User: A methionine on a helix of my target, a YbjN domain-containing protein from Sphingomonas, faces a 72-residue minibinder. How do the two meet?

Target: MSVGSPAQQGRRRNGGGTMRFFIHCLAIALGLASAGAASAQDKMLDLSKPSNVASALMAAGYKAVLKQNSRNEPYILSSSNGTDFTIEFYGCKGQSDCGSYQFTSWYKPDPLFTVAFANEWNVAKRFLKVAIDKDGNLNEYMDFTAVGTISQQNFADIVDWYKVMDAELAKFIDGKRPAK

Starting binder: DDREDLTKEEVIETLFMMLVQEYGGDVVEYDEVEEMVDGALEDDEDALERLKKLFGDNFEIVLDFIKKYLKQ

Structure prediction before any mutation:
Amino acid sequence: MSVGSPAQQGRRRNGGGTMRFFIHCLAIALGLASAGAASAQDKMLDLSKPSNVASALMAAGYKAVLKQNSRNEPYILSSSNGTDFTIEFYGCKGQSDCGSYQFTSWYKPDPLFTVAFANEWNVAKRFLKVAIDKDGNLNEYMDFTAVGTISQQNFADIVDWYKVMDAELAKFIDGKRPAK
Amino acid sequence: DDREDLTKEEVIETLFMMLVQEYGGDVVEYDEVEEMVDGALEDDEDALERLKKLFGDNFEIVLDFIKKYLKQ
């Protein structure tokens, strides 16, 4: 591979004559066919648009319910691991052209949820972070810029990271409960 | 996994909100989206063609979403 290849390639186009050109043309055609077959995962997404986030979730196999809150701000309700999470949008122009988005969920107050508890998680774990709000809820969150585009494959992996780390947080909380 | 969490109203509302965001609030009515969803479940050619026109490159994704949650 190439070929570039370092790769590339591109080297040999000398001597040998016509047969070498035929072989290279066939290889190129096969490569293009393969690239075409994978194009859905390579689709580039403008995630500043909540509708595009909703369709990208659908394509990745997650439920997506696109809603507005009481201030007409967009959000998406989804679920993983048997529980709901939301995607909140920030810096929007009306209902679209948002600057960033955040995966988030929360747990109601519990004596386990101390600053030390949250810091222990945040030091040890990547991607998903937690914080205790003024009401004692444990909030979990992952933040992303919506500037530019990313592939469907990249976005699906982001959602999978949220799903995996959400499950890890549930195990972490359960592991801190007293044994019976 | 995902199928237990969506009602028909939630599917229709989501598709409606996606179209409102894309085309503005006066281009499509909620009842029109409901008709397209009902038609898609019956493989009605006119409903499928209208969904394809409105959702463009997202047509197959949206059709699969409708069928995943609303087909018995």
């Amino acid at each position: 591979m190439s070929v570039g290849s370092p790769a590339q390639q591109g080297r040999r186009r000398n001597g040998g004559g016509t047969m070498r050109f035929f072989i290279h043309c066939l290889a190129i055609a096969l490569g293009l066919a393969s690239a075409g077959a994978a194009s859905a995962q390579d689709k580039m997404l403008d995630l500043s648009k909540p509708s595009n986030v909703a369709s990208a979730l659908m394509a990745a196999g997650y439920k997506a319910v696109l809603k507005q809150n009481s201030r007409n701000e967009p959000y998406i309700l989804s679920s993983s691991n048997g529980t709901d999470f939301t995607i909140e949008f920030y810096g929007c122009k009306g209902q679209s052209d948002c600057g960033s988005y955040q995966f988030t969920s929360w747990y109601k107050p519990d004596p386990l949820f101390t600053v030390a508890f949250a810091n222990e998680w945040n030091v040890a774990k990547r991607f998903l972070k937690v914080a205790i709000d003024k009401d004692g809820n444990l909030n979990e969150y992952m933040d992303f810029t919506a500037v530019g585009t990313i592939s469907q494959q990249n976005f699906a992996d982001i959602v999978d990271w949220y799903k995996v780390m959400d499950a890890e947080l549930a195990k972490f909380i359960d592991g801190k409960r007293p044994a019976k | 996994d995902d199928r237990e969490d969506l009602t028909k109203e939630e599917v229709i509302e989501t598709l409606f909100m996606m179209l409102v965001q894309e085309y503005g609030g006066d281009v499509v009515e909620y009842d029109e989206v409901e008709e397209m969803v009902d038609g898609a479940l019956e493989d009605d050619e006119d409903a499928l063609e209208r969904l394809k026109k409105l959702f463009g490159d997202n047509f197959e994704i949206v059709l699969d979403f409708i069928k995943k949650y609303l087909k018995q």

Reply: That is target Met58, and binder Met18, Ile61 and Phe65 gather around it. The binder's first helix runs from a target strand containing Val65 and Leu66 across to target Ser51, while its fourth helix reaches the target's Lys43, Gly61 and Lys63. Every structure and binding outcome here is a computer prediction, not a measurement.

User: Does mutating methionine 18 to tyrosine reduce the binder's affinity for the target?

Reply: Yes, predicted affinity falls sharply. Met18, on the first helix, lies against target Ser51, Ser55 and Met58, whereas the tyrosine variant has no reliable bound arrangement. A flexible side chain probably follows this helical surface better than a rigid ring can. The starting design remains the current lead, the one each trial builds on.

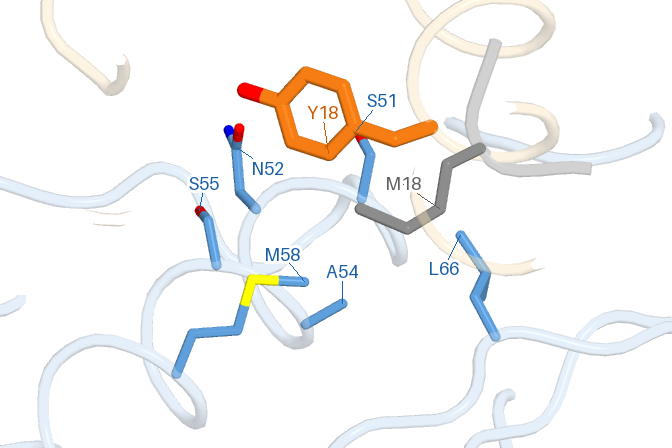
Methionine 18 to tyrosine near target Ser51, Ser55 and Met58, with the old side chain gray, the new one orange and target residues blue. Each close-up shows one of several predicted models, with close polar atoms joined by dashes; some don't hold up in repeat predictions, and the text doesn't count them.

User: Explain what threonine 14 to isoleucine does to binding.

Reply: It severely impairs predicted binding. Thr14, also on the first helix, hydrogen-bonds to the backbone of target Ala64 and Leu66 and touches Val65. With isoleucine, no convincing complex forms. Isoleucine keeps the branched shape but adds bulk and lacks the hydroxyl, suggesting that this backbone needs a small polar partner. The threonine stays.

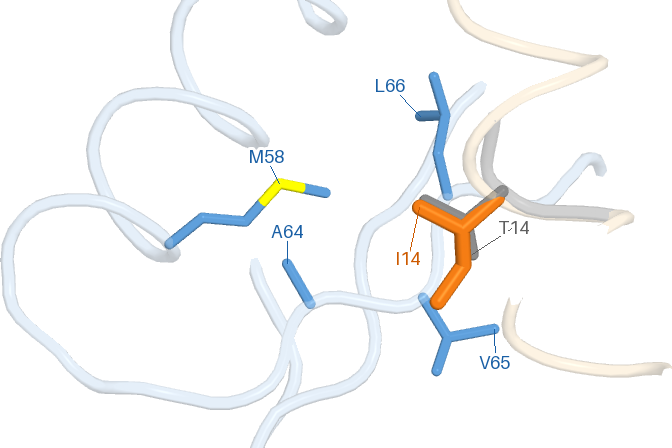
Threonine 14 to isoleucine, overlaid on the earlier pose beside target Ala64, Val65 and Leu66.

User: Does threonine 14 to methionine, with tyrosine 69 to glutamate, reduce binding to the target?

Reply: Yes, it greatly reduces modelled binding, and the pair is dropped. The binder's placement becomes uncertain. Methionine cannot supply threonine's hydrogen bonds, and glutamate removes a fourth-helix ring that rests on target Lys63. Either loss could be responsible.

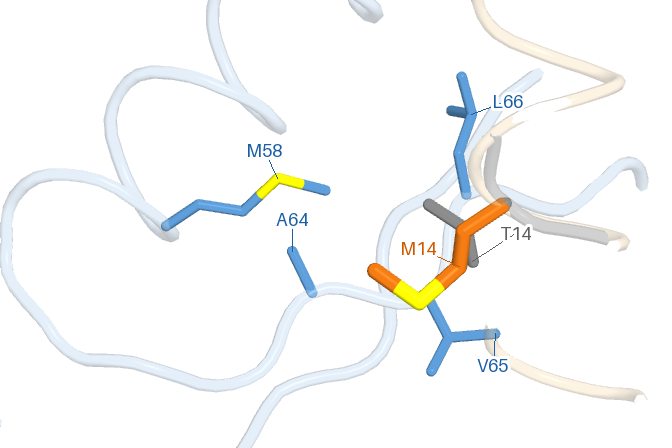
Threonine 14 to methionine, overlaid on the earlier pose near target Met58, Ala64 and Leu66.

User: Would the binder bind better or worse after glutamate 10 to leucine, leucine 15 to aspartate and glutamine 21 to asparagine?

Reply: Far worse, by prediction, so none is kept. In the current lead's first helix, Glu10 grazes target Val65, Leu15 grazes target Met58, and Gln21 hydrogen-bonds to the backbone of target Ser51. The variant has no dependable pose. A charge near the greasy methionine or a shorter reach toward the serine might explain this, but the trial cannot separate the mutations.

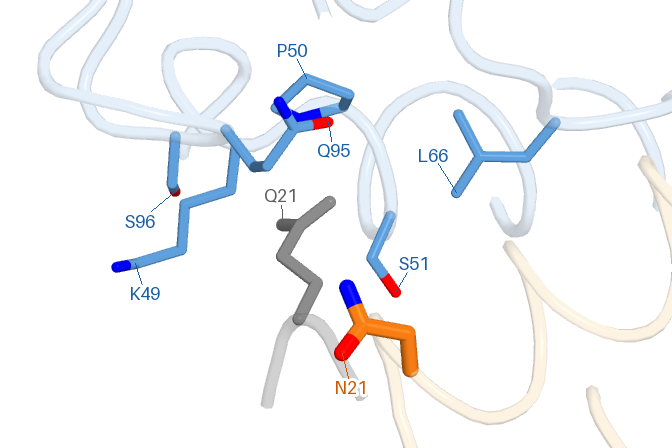
Glutamine 21 to asparagine, overlaid on the earlier pose near target Lys49, Ser51 and Ser96.

User: Do threonine 14 to phenylalanine and tyrosine 69 to aspartate reduce affinity?

Reply: Yes, computed affinity drops steeply, and the current lead stands. No clear binding mode emerges. A large ring replaces the hydroxyl facing the target backbone, and aspartate offers little surface to lay against target Lys63. Any attraction to that lysine is apparently too little to rescue the pair.

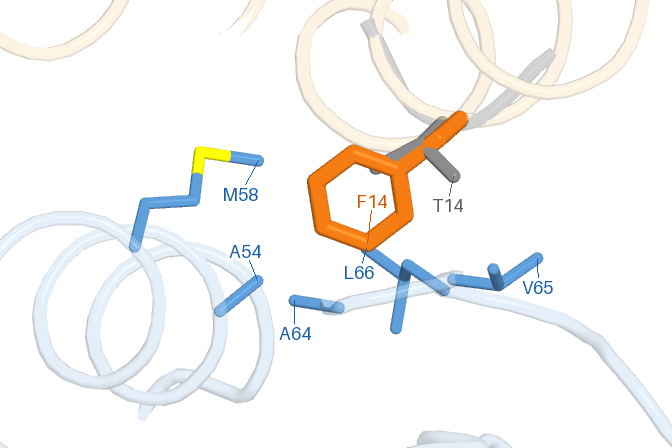
Threonine 14 to phenylalanine, overlaid on the earlier pose near target Met58, Val65 and Leu66.

User: Explain what aspartate 2 to tyrosine and methionine 18 to valine do together.

Reply: They are expected to impair binding badly and are set aside. Binder Asp2 sits in a loop with no lasting target contact, while Met18 is central, and the variant cannot be placed with confidence. Valine may be too short where tyrosine is too bulky, although the loop mutation could contribute.

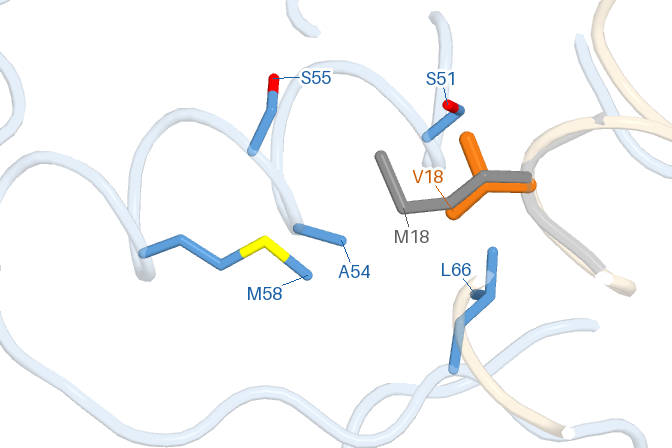
Methionine 18 to valine, overlaid on the earlier pose near target Ser51, Ser55 and Met58.

User: Does aspartate 57 to leucine reduce binding?

Reply: Yes, it reduces predicted binding, so the aspartate stays. Asp57, in a binder loop, only brushes target Lys43, and leucine makes no consistent contact. Opposite charges attract without close packing, so losing the acid may matter, though such a faint contact is thin evidence.

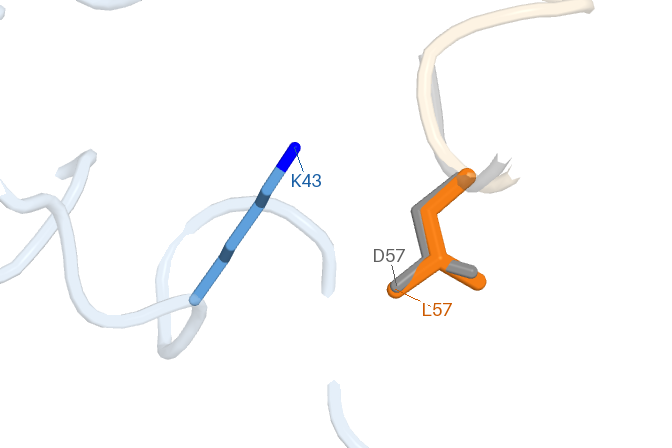
Aspartate 57 to leucine, shown with target Lys43.

User: Would binding be better or worse after lysine 68 to serine?

Reply: Much worse, according to the prediction. Lys68 reaches from the fourth helix to hydrogen-bond with the backbone of target Gly61. Serine loses steady contact, presumably because it is too short. Binder Leu6 and Glu10 gain packing against target Val65, but that does not compensate, and the lysine is retained.

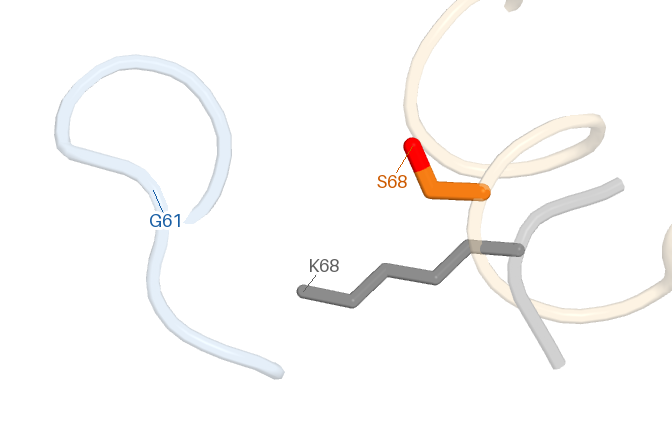
Lysine 68 to serine, shown with target Gly61.

User: Do asparagine 58 to leucine, isoleucine 61 to tryptophan and phenylalanine 65 to methionine reduce affinity?

Reply: Yes, modelled affinity decreases greatly, and the current lead is unchanged. Along the fourth helix, Asn58 hydrogen-bonds to target Lys43, Ile61 covers target Met58 and Ala59, and Phe65 also meets that methionine. The variant finds no settled position. It gives up a polar partner and reshapes a hydrophobic patch at once, so no single mutation can be blamed.

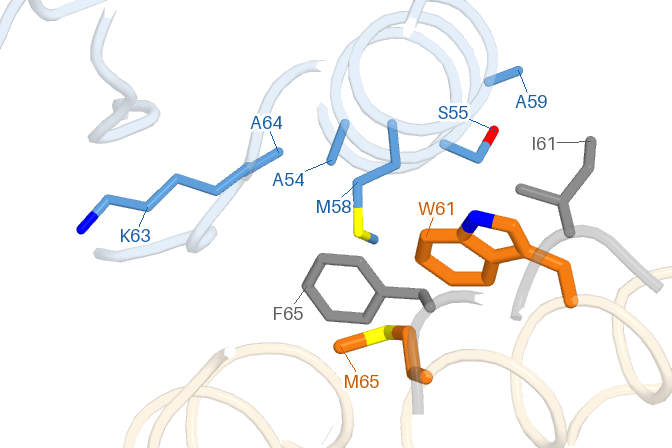
Isoleucine 61 to tryptophan and phenylalanine 65 to methionine near target Met58, Ala59 and Lys63.

User: Explain the effect of aspartate 2 to arginine, threonine 14 to tryptophan and glutamine 21 to aspartate.

Reply: They strongly impair computed binding and are not carried forward. There is no trustworthy complex to inspect. Binder Asp2 has no steady contact to lose, but tryptophan removes the hydroxyl facing the target strand, and aspartate shortens the side chain reaching target Ser51. Both are plausible causes.

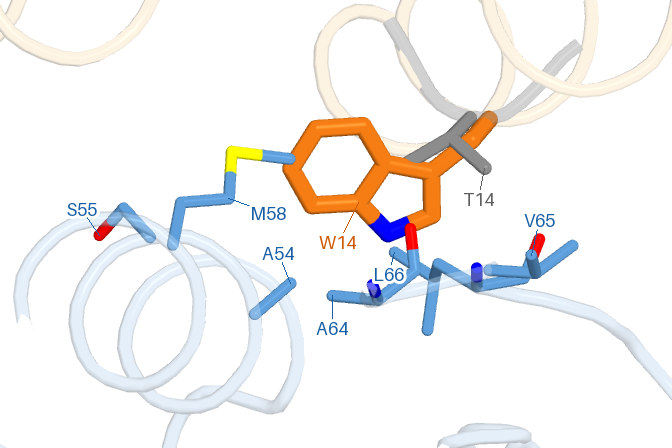
Threonine 14 to tryptophan, overlaid on the earlier pose near target Met58, Ala64 and Leu66.

User: Do lysine 53 to glutamate and tyrosine 69 to tryptophan reduce binding?

Reply: No, they increase predicted binding, and this design becomes the current lead. Trp69 rests on target Lys63 as the tyrosine does, and binder Glu10 now packs against target Val65. Position 53, on the third helix, has no regular contact before or after. The broader ring may cover the lysine's hydrocarbon stem better, but the charge reversal might also help near this lysine-rich site.

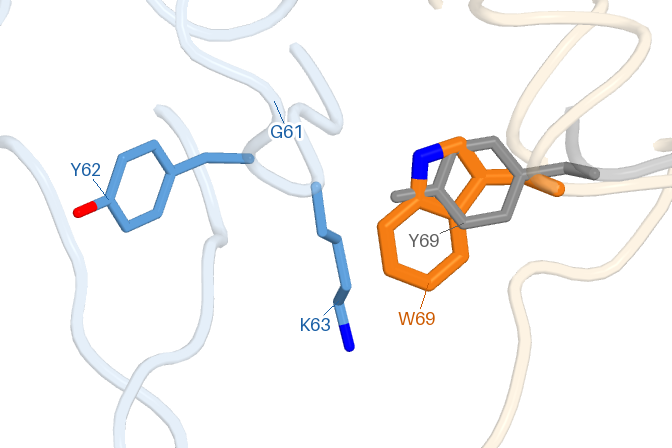
Tyrosine 69 to tryptophan beside target Gly61, Tyr62 and Lys63.

User: Would that design bind better or worse after glutamine 21 to glutamate?

Reply: Better, the prediction says, and the mutation joins the current lead. Gln21 already touches target Ser51 and Ser96, hydrogen-bonding to the backbone and side chain of Ser51. Glu21 keeps all that, adds a hydrogen bond to Ser96 and lies against target Lys49. The backbone of binder Arg3 also gains a hydrogen bond to target Lys63. Glutamate has the same reach as glutamine, and its negative charge likely suits serine hydroxyls beside a lysine.

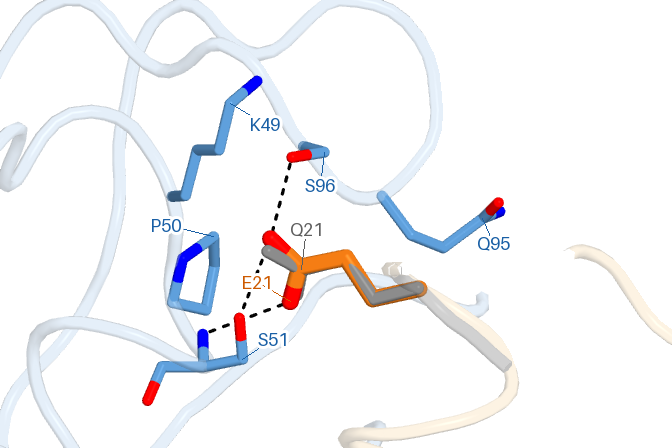
Glutamine 21 to glutamate among target Lys49, Ser51 and Ser96.

User: Do glutamate 10 to isoleucine, threonine 14 to tryptophan and tryptophan 69 to phenylalanine reduce affinity?

Reply: Yes, expected affinity falls a long way, so the current lead holds. There, Glu10 meets target Val65, Thr14 hydrogen-bonds to the backbone of target Leu66, and Trp69 covers target Lys63. The variant has no credible pose. That fits the other replacements of Thr14, though the accompanying mutations may add to the damage.

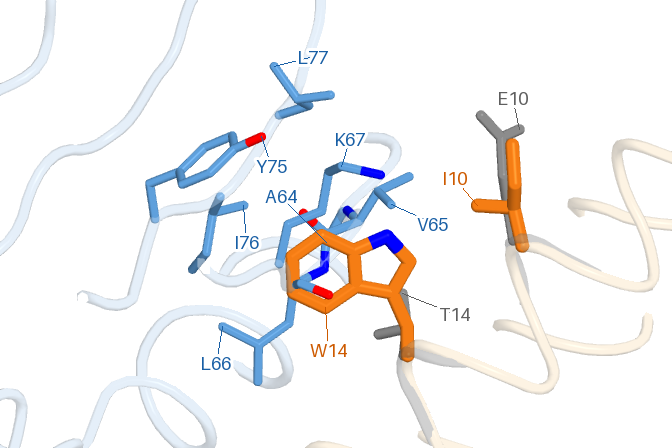
Threonine 14 to tryptophan and glutamate 10 to isoleucine, overlaid on the earlier pose near target Ala64, Val65 and Leu66.

User: Explain what phenylalanine 16 to lysine, methionine 17 to leucine and aspartate 31 to glutamate do to binding.

Reply: They enhance modelled binding, and all three enter the current lead. Leu17 lies along target Leu66, Lys67 and Gln68, just as methionine does. Binder positions 16 and 31, on the first and second helices, make no sustained contact in either form. Elsewhere, binder Phe65 gains contact with target Ala64, and Trp69 with target Tyr62. The less flexible leucine may seat the helix better, but the local contacts do not explain the gain or show which mutation earns it.

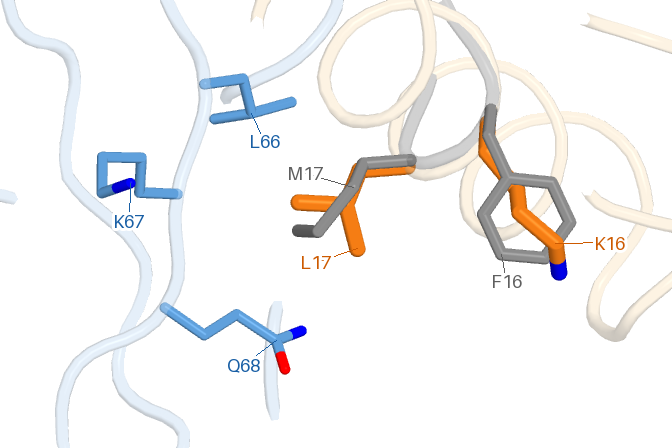
Methionine 17 to leucine and phenylalanine 16 to lysine, shown with target Leu66, Lys67 and Gln68.

User: Do aspartate 2 to glutamate, glutamate 21 to asparagine and arginine 50 to glycine reduce binding?

Reply: Yes, they reduce predicted binding and are not kept. The binder shifts on the target. Asn21 still hydrogen-bonds to target Ser51 and Ser96 and adds a bond to the backbone of target Gln95, but stops packing against Lys49 and Ser96. Binder Met18 picks up target Ala54, while Glu10 loses target Val65. Binder position 2 skims target Gly82 either way, and position 50 has no stable contact. Lost length and charge at position 21 may matter, as may glycine loosening the third helix.

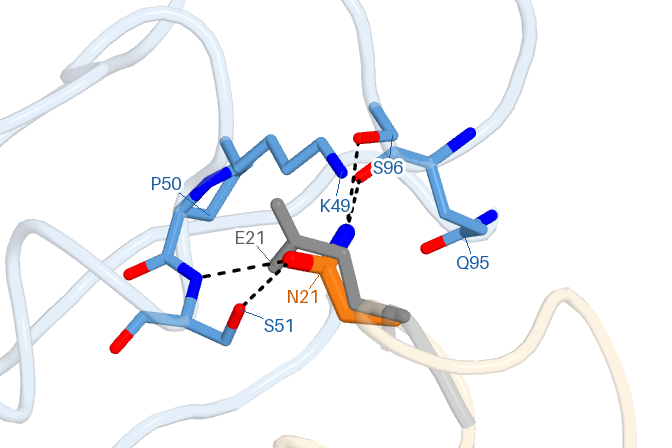
Glutamate 21 to asparagine near target Lys49, Ser51, Gln95 and Ser96, with the old binder overlaid on the new pose.

User: Would the binder do better or worse after valine 27 to alanine and glutamate 32 to aspartate?

Reply: Neither, predicted binding is about the same, and the current lead stays. Binder position 27 is in a loop and position 32 is on the second helix. Neither engages the target steadily before or after, which probably explains the tolerance.

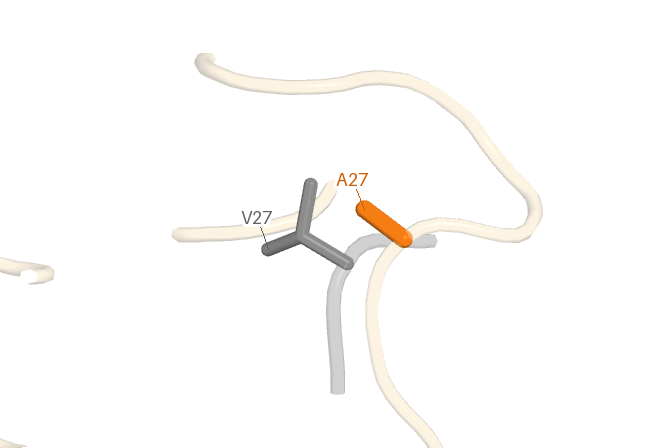
Valine 27 to alanine, with no target residue close enough to be drawn.

User: Which design is best overall, and what does this target want from a binder?

Reply: The best carries phenylalanine 16 to lysine, methionine 17 to leucine, glutamine 21 to glutamate, aspartate 31 to glutamate, lysine 53 to glutamate and tyrosine 69 to tryptophan. It is predicted to bind far better than the starting design, with a confidently modelled interface.

Final binder: DDREDLTKEEVIETLKLMLVEEYGGDVVEYEEVEEMVDGALEDDEDALERLKELFGDNFEIVLDFIKKWLKQ

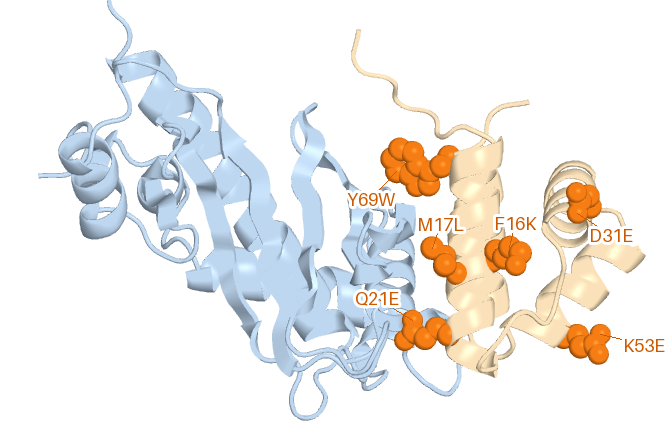
The whole final complex, with the target pale blue, the binder pale orange and side chains that differ from the start as orange spheres.

The predictions favor a hydrophobic center of binder Met18, Ile61 and Phe65 around target Met58, bordered by polar side chains of the right length. Small Thr14 bonds to the backbone of target Leu66, long Lys68 reaches the backbone of target Gly61, and Glu21 fits among target Lys49, Ser51 and Ser96. They also favor keeping binder Asp57 near target Lys43. Binder Asn58 at that lysine, Leu17 along the target strand and Trp69 over target Tyr62 and Lys63 extend the interface, though these, like Ile61 and Phe65, are varied only alongside other mutations.

On the binder, the predictions argue against larger hydrophobic residues at position 14, tyrosine at 18, leucine at 57 and serine at 68. With less certainty, because the evidence comes from combined mutations, they also disfavor shorter side chains at 18 and 21 and acids at 69.